# Nanobody substitutions against a rubredoxin-like domain-containing protein

The target is a bacterial rubredoxin-like domain-containing protein.

Target sequence: MKALNLIGYGLYVITCNDGKKDNACIVNTVCQQTGKPRLVSVTINKANYTHDVVLETGKLNVNFLSEEAPFRVFKDFGFRSGRDVNKFEGKAVVRSKNGLVVLPLYINAYLSLEVKQSLDLGTHTVFLCEVTADQVFSSVPSMTYAYYHEYVKPGAPKAIPVSAAISGEAPKAASEPAAAEGKPESGAAASSAPAKKKGYVCTICGYVYEGDSLPADFVCPLCKHGAEDFVPIV

Starting nanobody, numbered sequentially like the target: QVQLVESGGGLVQAGGSLRLSCAASGITVSEANMAWYRQDPGKQRALVARILSFGATAYDDSVKGRFTISRDNAKNTVHLQMNSLKPEDTAVYYCNAFDPATRKSYWGQGTQVTVSS

Predicted complex (target, then binder):
């Protein structure tokens, strides 16, 4: 089924509580169905303990993983059974109004959901849910399944994307920034500095290197662009 | 226009303490999600601590129990109290503000923290 491999997915952590402990699993099957009412579907494998908890309790949170999420998050929530371990043991937790965990880091948003219907697909259940709360926490882009495989998983073929491209064609080129200037760097000049010391400025992100000379192998600590993207401060 | 100005970085011996401050203008810290990030040479910025507009705090596991994020709404300032510092805490630290109403993020210029062994 080669065409099925072209379906785009996000990556999400579902959190729930069985009345005794919090639990979570990773899914890629969250989709908004309607705008009014705000309906969202979540498909959960019956083998995950989270499935049984959501079916019984009728409530869950969807935590939107962001591109800041390290592989450790997937290890912690994707590889261990919630039946046998408390994935939140010894951790201080943040809770939404419905009493369920909101992940403390590495998400850009969450939804709280109430299950309205469920559809048994044999190996999976589709939960059709009404949105009862939502909040956005940051502008870091949402993790996609494609991004995870390209940059995050062990053995990923690319290093975490730096804005290696010096233009808006980089990872956020298509991001419709209503306030973004999207200015390509057609050899833009650096501004002068009033201090007596020499320095170099990264033309990509504005980081200032405060040395007398820029090493040829220097890498910008903010955006990871090389020395070729620095210009002297005059 | 929104500005974030970090201060309080510097050189400290291992086991010591520093208090970072982020003075904000053009944005109200109690209505924003405020965060501290760090950047190691050759790496991307990593989230260290966050305080959400409604007051909830969260920390990366490497700093839990040692670092405390807080805000002073009267001075429109966010702090990072850094205790029991280790050489691996050496990095440039950045203040970040996310405004949920406009969905825009803002960054400070960063402050260097250096922990000698």
């Amino acid at each position: 089924m080669k065409a099925l491999n072209l379906i785009g997915y996000g990556l999400y952590v579902i959190t729930c509580n069985d009345g005794k402990k919090d639990n979570a699993c990773i899914v890629n099957t969250v989709c908004q169905q309607t705008g009014k009412p705000r309906l969202v579907s979540v498909t959960i494998n019956k083998a995950n303990y989270t499935h049984d908890v959501v079916l019984e309790t009728g409530k869950l949170n969807v935590n939107f993983l962001s591109e800041e999420a390290p592989f450790r998050v997937f290890k912690d929530f994707g590889f261990r059974s919630g039946r046998d371990v408390n994935k939140f043991e010894g951790k201080a937790v943040v809770r939404s109004k419905n009493g369920l965990v909101v992940l403390p880091l590495y998400i850009n948003a969450y939804l709280s959901l109430e299950v309205k219907q469920s559809l048994d697909l044999g190996t999976h259940t589709v939960f059709l849910c009404e949105v009862t709360a939502d909040q956005v926490f940051s502008s870091v882009p949402s993790m996609t399944y494609a991004y995870y495989h390209e940059y995050v998983k062990p053995g990923a073929p690319k290093a975490i994307p730096v804005s290696a491209a010096i233009s808006g064609e980089a990872p956020k080129a298509a991001s419709e920034p209503a306030a973004a200037e999207g200015k390509p760097e057609s050899g833009a000049a650096a501004s002068s500095a009033p201090a007596k010391k020499k320095g170099y400025v990264c033309t990509i992100c504005g980081y200032v290197y405060e040395g007398d000379s820029l090493p040829a192998d220097f890498v910008c600590p903010l955006c990871k662009h090389g020395a070729e993207d620095f210009v002297p401060i005059v | 226009q929104v500005q974030l100005v970090e201060s309080g970085g510097g050189l400290v011996q291992a086991g010591g303490s520093l208090r970072l401050s982020c003075a904000a203008s053009g944005i109200t810290v109690s209505e924003a999600n405020m965060a501290w990030y760090r950047q190691d040479p050759g790496k991307q910025r990593a989230l260290v601590a966050r305080i959400l507009s409604f007051g909830a705090t969260a920390y990366d596991d490497s700093v839990k129990g040692r670092f405390t994020i807080s805000r002073d709404n009267a001075k429109n300032t966010v702090h990072l109290q850094m205790n029991s510092l280790k050489p691996e805490d050496t990095a440039v630290y950045y203040c970040n503000a996310f405004d949920p109403a406009t969905r825009k993020s803002y960054w400070g210029q960063g402050t260097q923290v250096t922990v000698s062994s």

Every structure and binding outcome here comes from computational prediction, not measurement.

## A56V

Problem: What does A56V, in the binder's CDR2, do?

Solution: It scores about level with the starting design and is not kept. Valine rests against the target's Val94 as alanine does, so the extra bulk finds no new partner. Elsewhere, binder Arg50 loses its hydrogen bond to the target's Ile107 backbone.

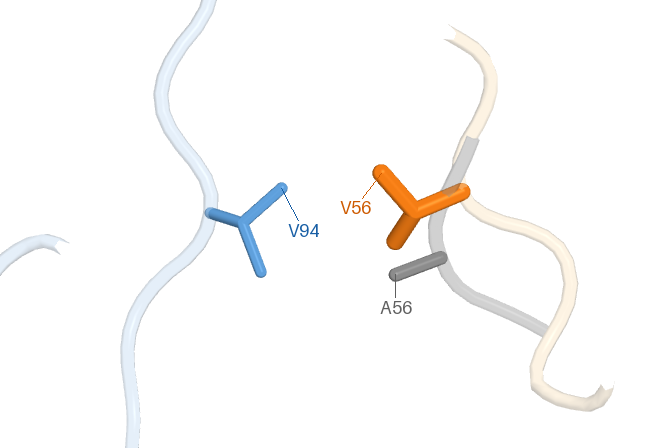
A56V beside Val94, with the old side chain gray, the new one orange and target residues blue. In every panel, a dashed line is a polar contact in that particular model; a bond that most other predictions lack is treated as absent in the text.

## P100A

Problem: How does P100A, in CDR3, compare with the start?

Solution: The calculation is indifferent, so proline stays. Both side chains only graze the target's Val136, which suggests that proline's rigid ring is not essential here.

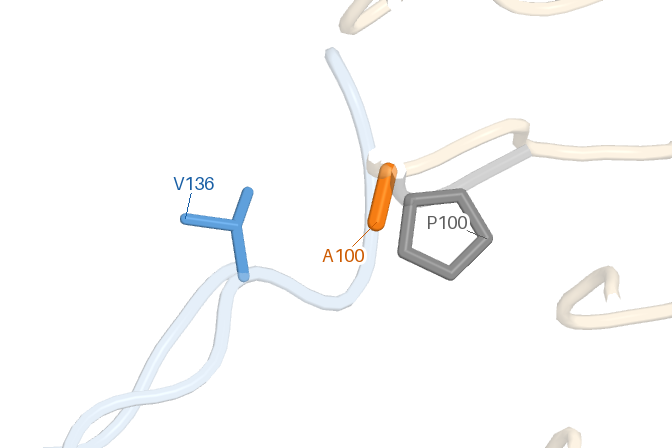
P100A near the target's Val136.

## P100L and A101K

Problem: What happens when CDR3 takes P100L and A101K together?

Solution: The pair is predicted to improve binding, and this candidate becomes the best design so far. Leu100 brushes the target's Gln135 as well as Val136, while position 101 has no stable partner before or after. The binder loses the Arg50 bond to Ile107, Ala56 packing against Val94, and the hydrogen bond from Ser105 to target Ser139. These contacts do not explain the gain, and neither substitution can take sole credit.

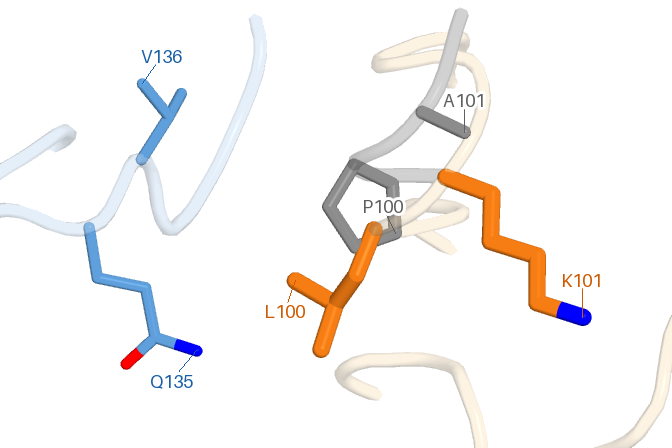
P100L and A101K with the target's Gln135 and Val136.

## F54Y

Problem: Does F54Y, which adds a hydroxyl in CDR2, help or hurt?

Solution: It is expected to hurt, and Phe54 remains. Either ring lies against the target's Val94. Perhaps the hydroxyl is costly beside a nonpolar partner, but the contacts show no difference.

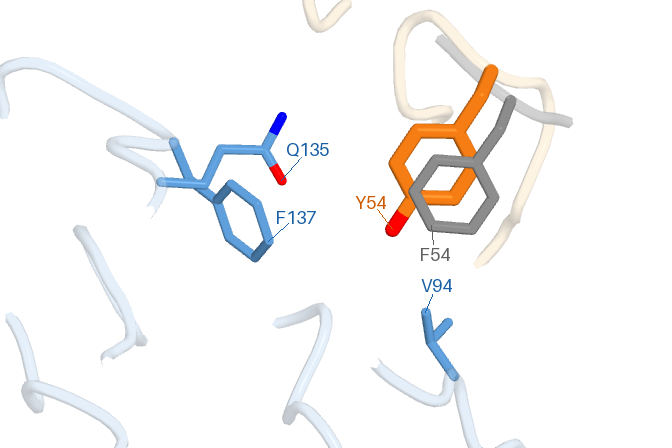
F54Y with the target's Val94, Gln135 and Phe137.

## F98S and S105Q

Problem: How does a candidate with F98S and S105Q in CDR3 fare?

Solution: It scores far below the best design so far and is dropped. Binder Phe98 lies across the target's Val136, Phe137, Ser138 and Ser139, whereas Ser105 hardly reaches Ser139. The candidate has no reliable binding orientation. Losing the broad aromatic surface is a plausible cause, although the two substitutions are not tested separately.

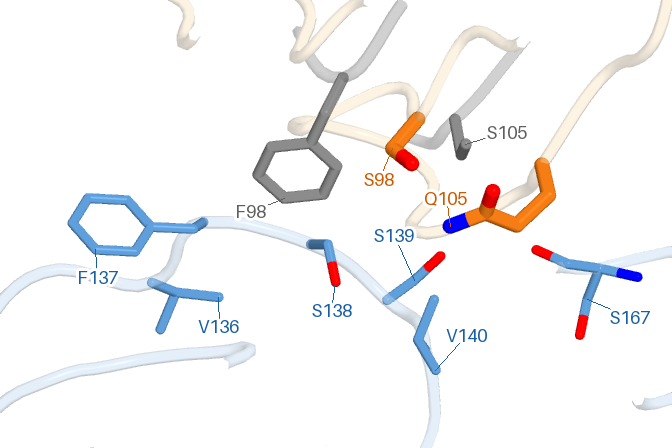
F98S and S105Q with the target's Val136 through Val140 and Ser167.

## N33Y

Problem: What follows from N33Y in CDR1?

Solution: It is predicted to impair binding severely, so Asn33 stays. Asparagine hydrogen-bonds to the backbone of the target's Phe137, and with tyrosine the nanobody cannot be placed with confidence. A bulky ring probably cannot reproduce the short amide's close approach.

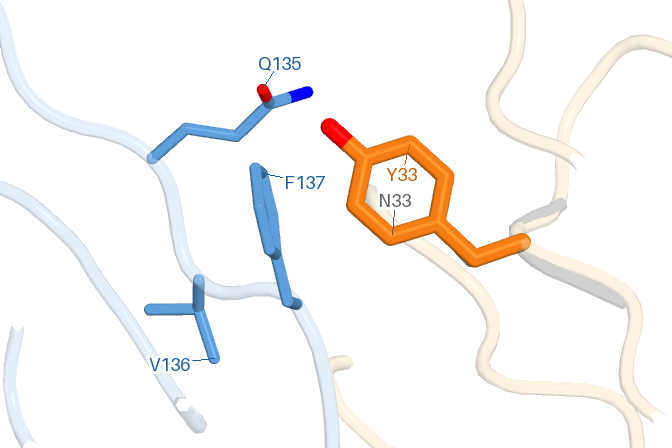
N33Y, overlaid on the earlier design's pose, with the target's Gln135, Val136 and Phe137.

## F98W

Problem: How does F98W, a larger aromatic in CDR3, compare?

Solution: The calculation strongly disfavors it, and it is set aside. Phenylalanine's fit along target residues Val136 to Ser139 gives way to an uncertain complex. Being aromatic is apparently not enough, and the ring's size or shape may matter too.

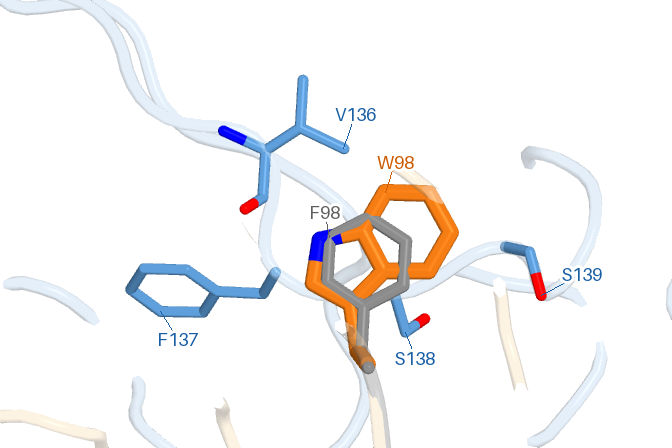
F98W, overlaid on the earlier design's pose, with the target's Val136 through Ser139.

## R50E and A58G

Problem: What do R50E and A58G do together in CDR2?

Solution: They underperform badly in silico, and neither is kept. In the best design so far, Arg50 hydrogen-bonds to the target's Pro104 backbone, and Ala58 nestles against Pro104 and Leu105. The candidate yields no dependable complex. Glutamate cannot donate a hydrogen bond to a backbone carbonyl, and glycine has no methyl to pack, so either loss could contribute.

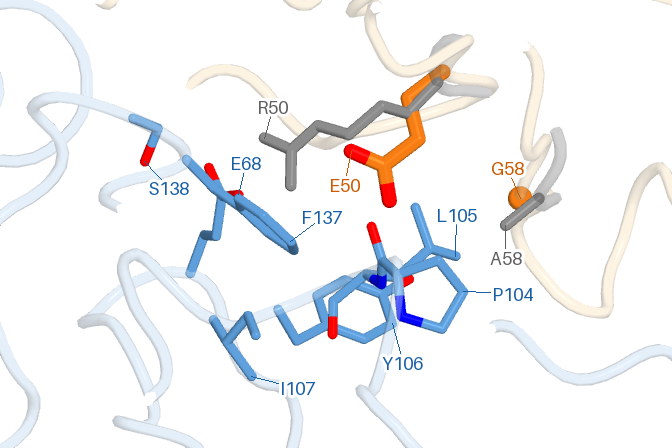
R50E and A58G, overlaid on the earlier design's pose, with the target's Glu68, Pro104 through Ile107, Phe137 and Ser138.

## S53T

Problem: What is the effect of one added methyl, S53T, in CDR2?

Solution: The candidate scores below the best design so far and is discarded. Neither residue holds a lasting target contact, but neighboring Leu52 loses its packing against the target's Phe137. Threonine's branch may nudge the loop.

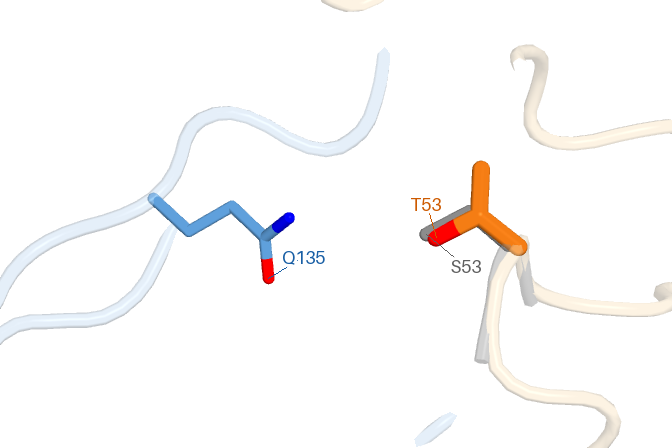
S53T near the target's Gln135.

## R103Q

Problem: What comes of removing a CDR3 charge with R103Q?

Solution: The calculation favors it, making this the best design so far. Arginine and glutamine both lean on the target's Val136. A neutral side chain may suit that hydrophobic neighbor better, though no new contact accounts for the gain.

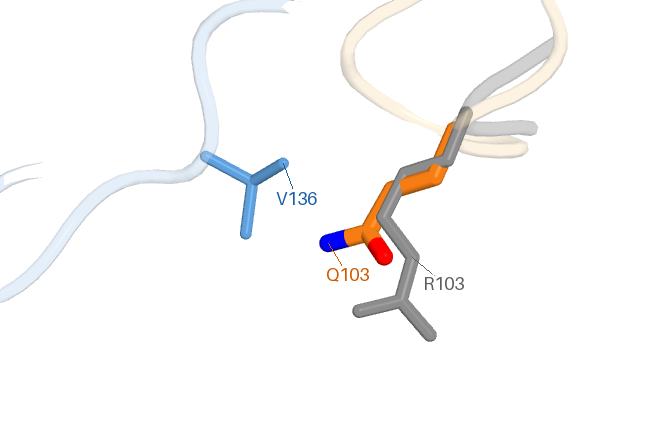
R103Q beside the target's Val136.

## T57L

Problem: How does T57L in CDR2 fare?

Solution: It underperforms in silico, so Thr57 stays. Position 57 has no persistent target contact in either form. Binder Arg45 gains a hydrogen bond to the target's Ala165 backbone, and Ala56 meets Val94 again, which leaves the decline unexplained.

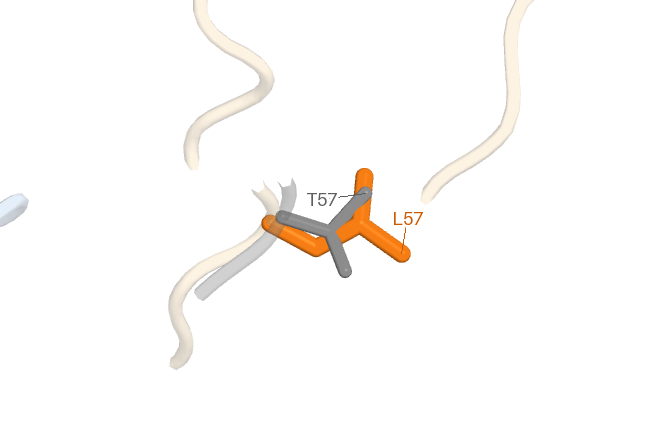
T57L, with no target residue close enough to draw.

## F98W with Gln103 present

Problem: What does F98W do now that the binder carries Gln103?

Solution: Again it is predicted to impair binding greatly and is dropped. This time tryptophan covers the target's Val136 to Ser139, as phenylalanine does, and hydrogen-bonds to the Val136 backbone. Binder Asp61 also gains contact with target Arg72, but Arg50 loses its bond to Pro104. The larger ring may disturb the surrounding fit, and added contacts do not guarantee a better prediction.

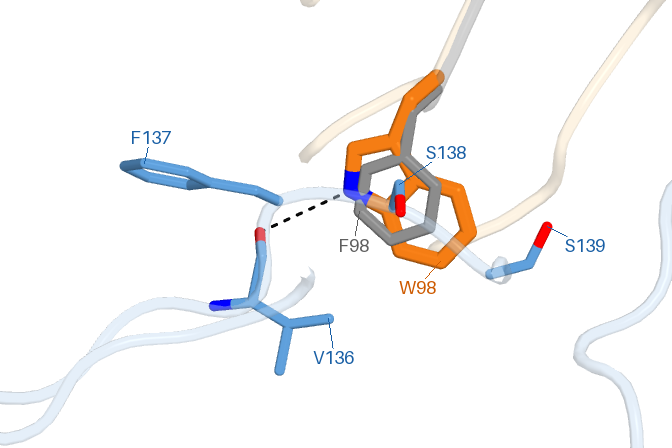
F98W with the target's Val136 through Ser139.

## Y59V

Problem: Does Y59V, a smaller side chain in CDR2, help or hurt?

Solution: It is expected to help and is carried forward. Both residues merely skim the target's Leu105. However, the backbone of binder Leu47 gains a hydrogen bond to target Tyr106, and Ala56 regains its packing against Val94. The benefit may be indirect, with valine letting nearby residues settle.

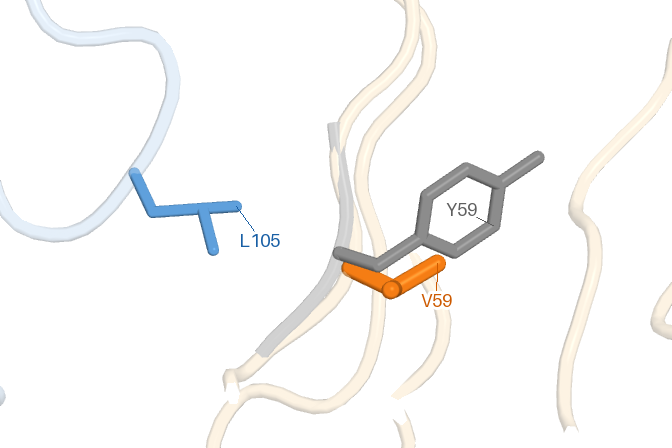
Y59V near the target's Leu105.

## A56G

Problem: What happens when A56G removes this CDR2 side chain?

Solution: Predicted binding is essentially unchanged, and alanine is retained. Contact with the target's Val94 fades, while binder Leu52 now meets Pro104 and Leu100 sits more firmly against Gln135. Since valine also makes little difference, position 56 seems tolerant of small residues.

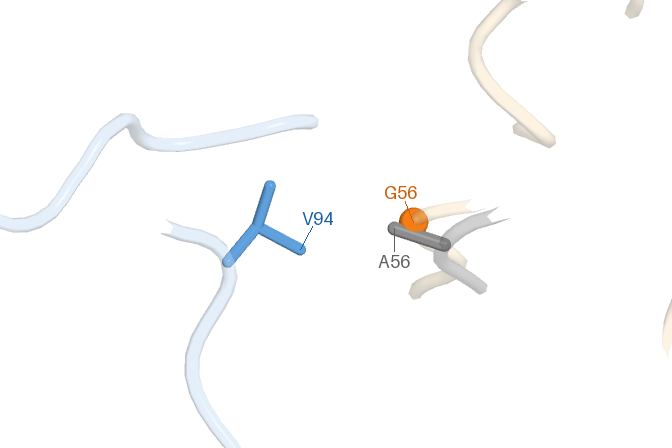
A56G beside the target's Val94.

## R50H

Problem: How does R50H in CDR2 compare?

Solution: It scores far below the best design so far, so Arg50 stays. Histidine keeps the hydrogen bond to the target's Pro104 backbone and adds packing against Leu105, but the nanobody shifts. The Leu47 bond to Tyr106 disappears, as does a close approach of like charges, binder Asp61 and target Asp76. Arginine's reach or positive charge, which glutamate also lacks, may hold the orientation.

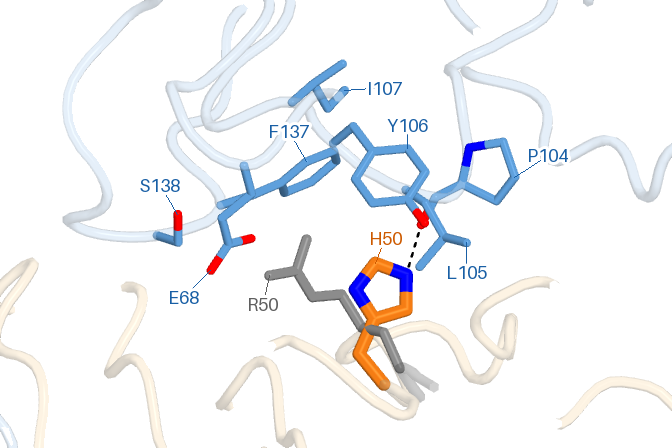
R50H with the target's Glu68, Pro104 through Ile107, Phe137 and Ser138.

## L52M

Problem: What does L52M in CDR2 do?

Solution: The calculation disfavors it, and leucine remains. Both residues press against the target's Phe137. Flexible methionine may fit the ring less snugly than branched leucine, although the contacts do not distinguish them.

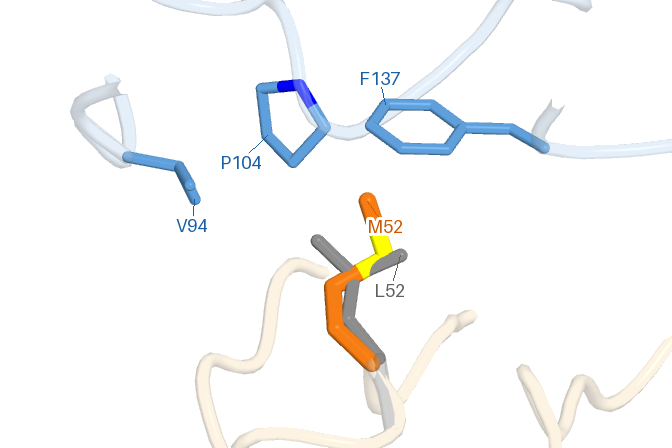
L52M with the target's Val94, Pro104 and Phe137.

## What this target wants

The best design overall carries Y59V, P100L, A101K and R103Q. It scores far above the start, with a confidently predicted interface.

Final sequence: QVQLVESGGGLVQAGGSLRLSCAASGITVSEANMAWYRQDPGKQRALVARILSFGATAVDDSVKGRFTISRDNAKNTVHLQMNSLKPEDTAVYYCNAFDLKTQKSYWGQGTQVTVSS

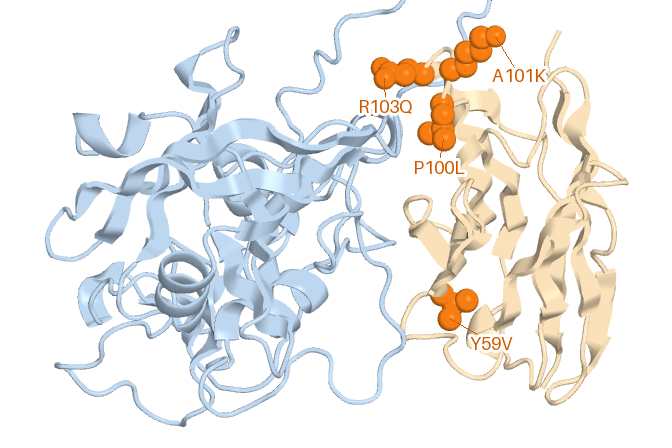
The final complex, with the target pale blue, the binder pale orange and side chains that differ from the start as orange spheres.

Along the target's Val136 to Ser139, the predictions favor phenylalanine at binder position 98, a short amide at 33 for the Phe137 backbone, leucine at 52 and neutral glutamine at 103. Around the target's Pro104 and Leu105, they favor arginine at 50, with Ala58 packing alongside and compact valine at 59. Beside Val94, they prefer phenylalanine to tyrosine at 54 and accept several small residues at 56. Leu100 and Lys101 are supported only as a pair.

The framework also carries the modelled interface, although no candidate varies it. Binder Tyr37 hydrogen-bonds to Glu68, Leu47 lies against Leu105 and Tyr106, and Asp60 forms a salt bridge with Arg72 and a hydrogen bond with Tyr106. Binder Gln44 and Arg45 pack against the target's Ile160, Ala165 and Ile166.

The predictions argue most strongly against tyrosine at 33, tryptophan at 98, histidine at 50, and the pairs F98S with S105Q and R50E with A58G. They also disfavor Met52, Thr53 and Leu57. Overall, they favor preserving the central contacts and adjusting residues that touch the target more lightly.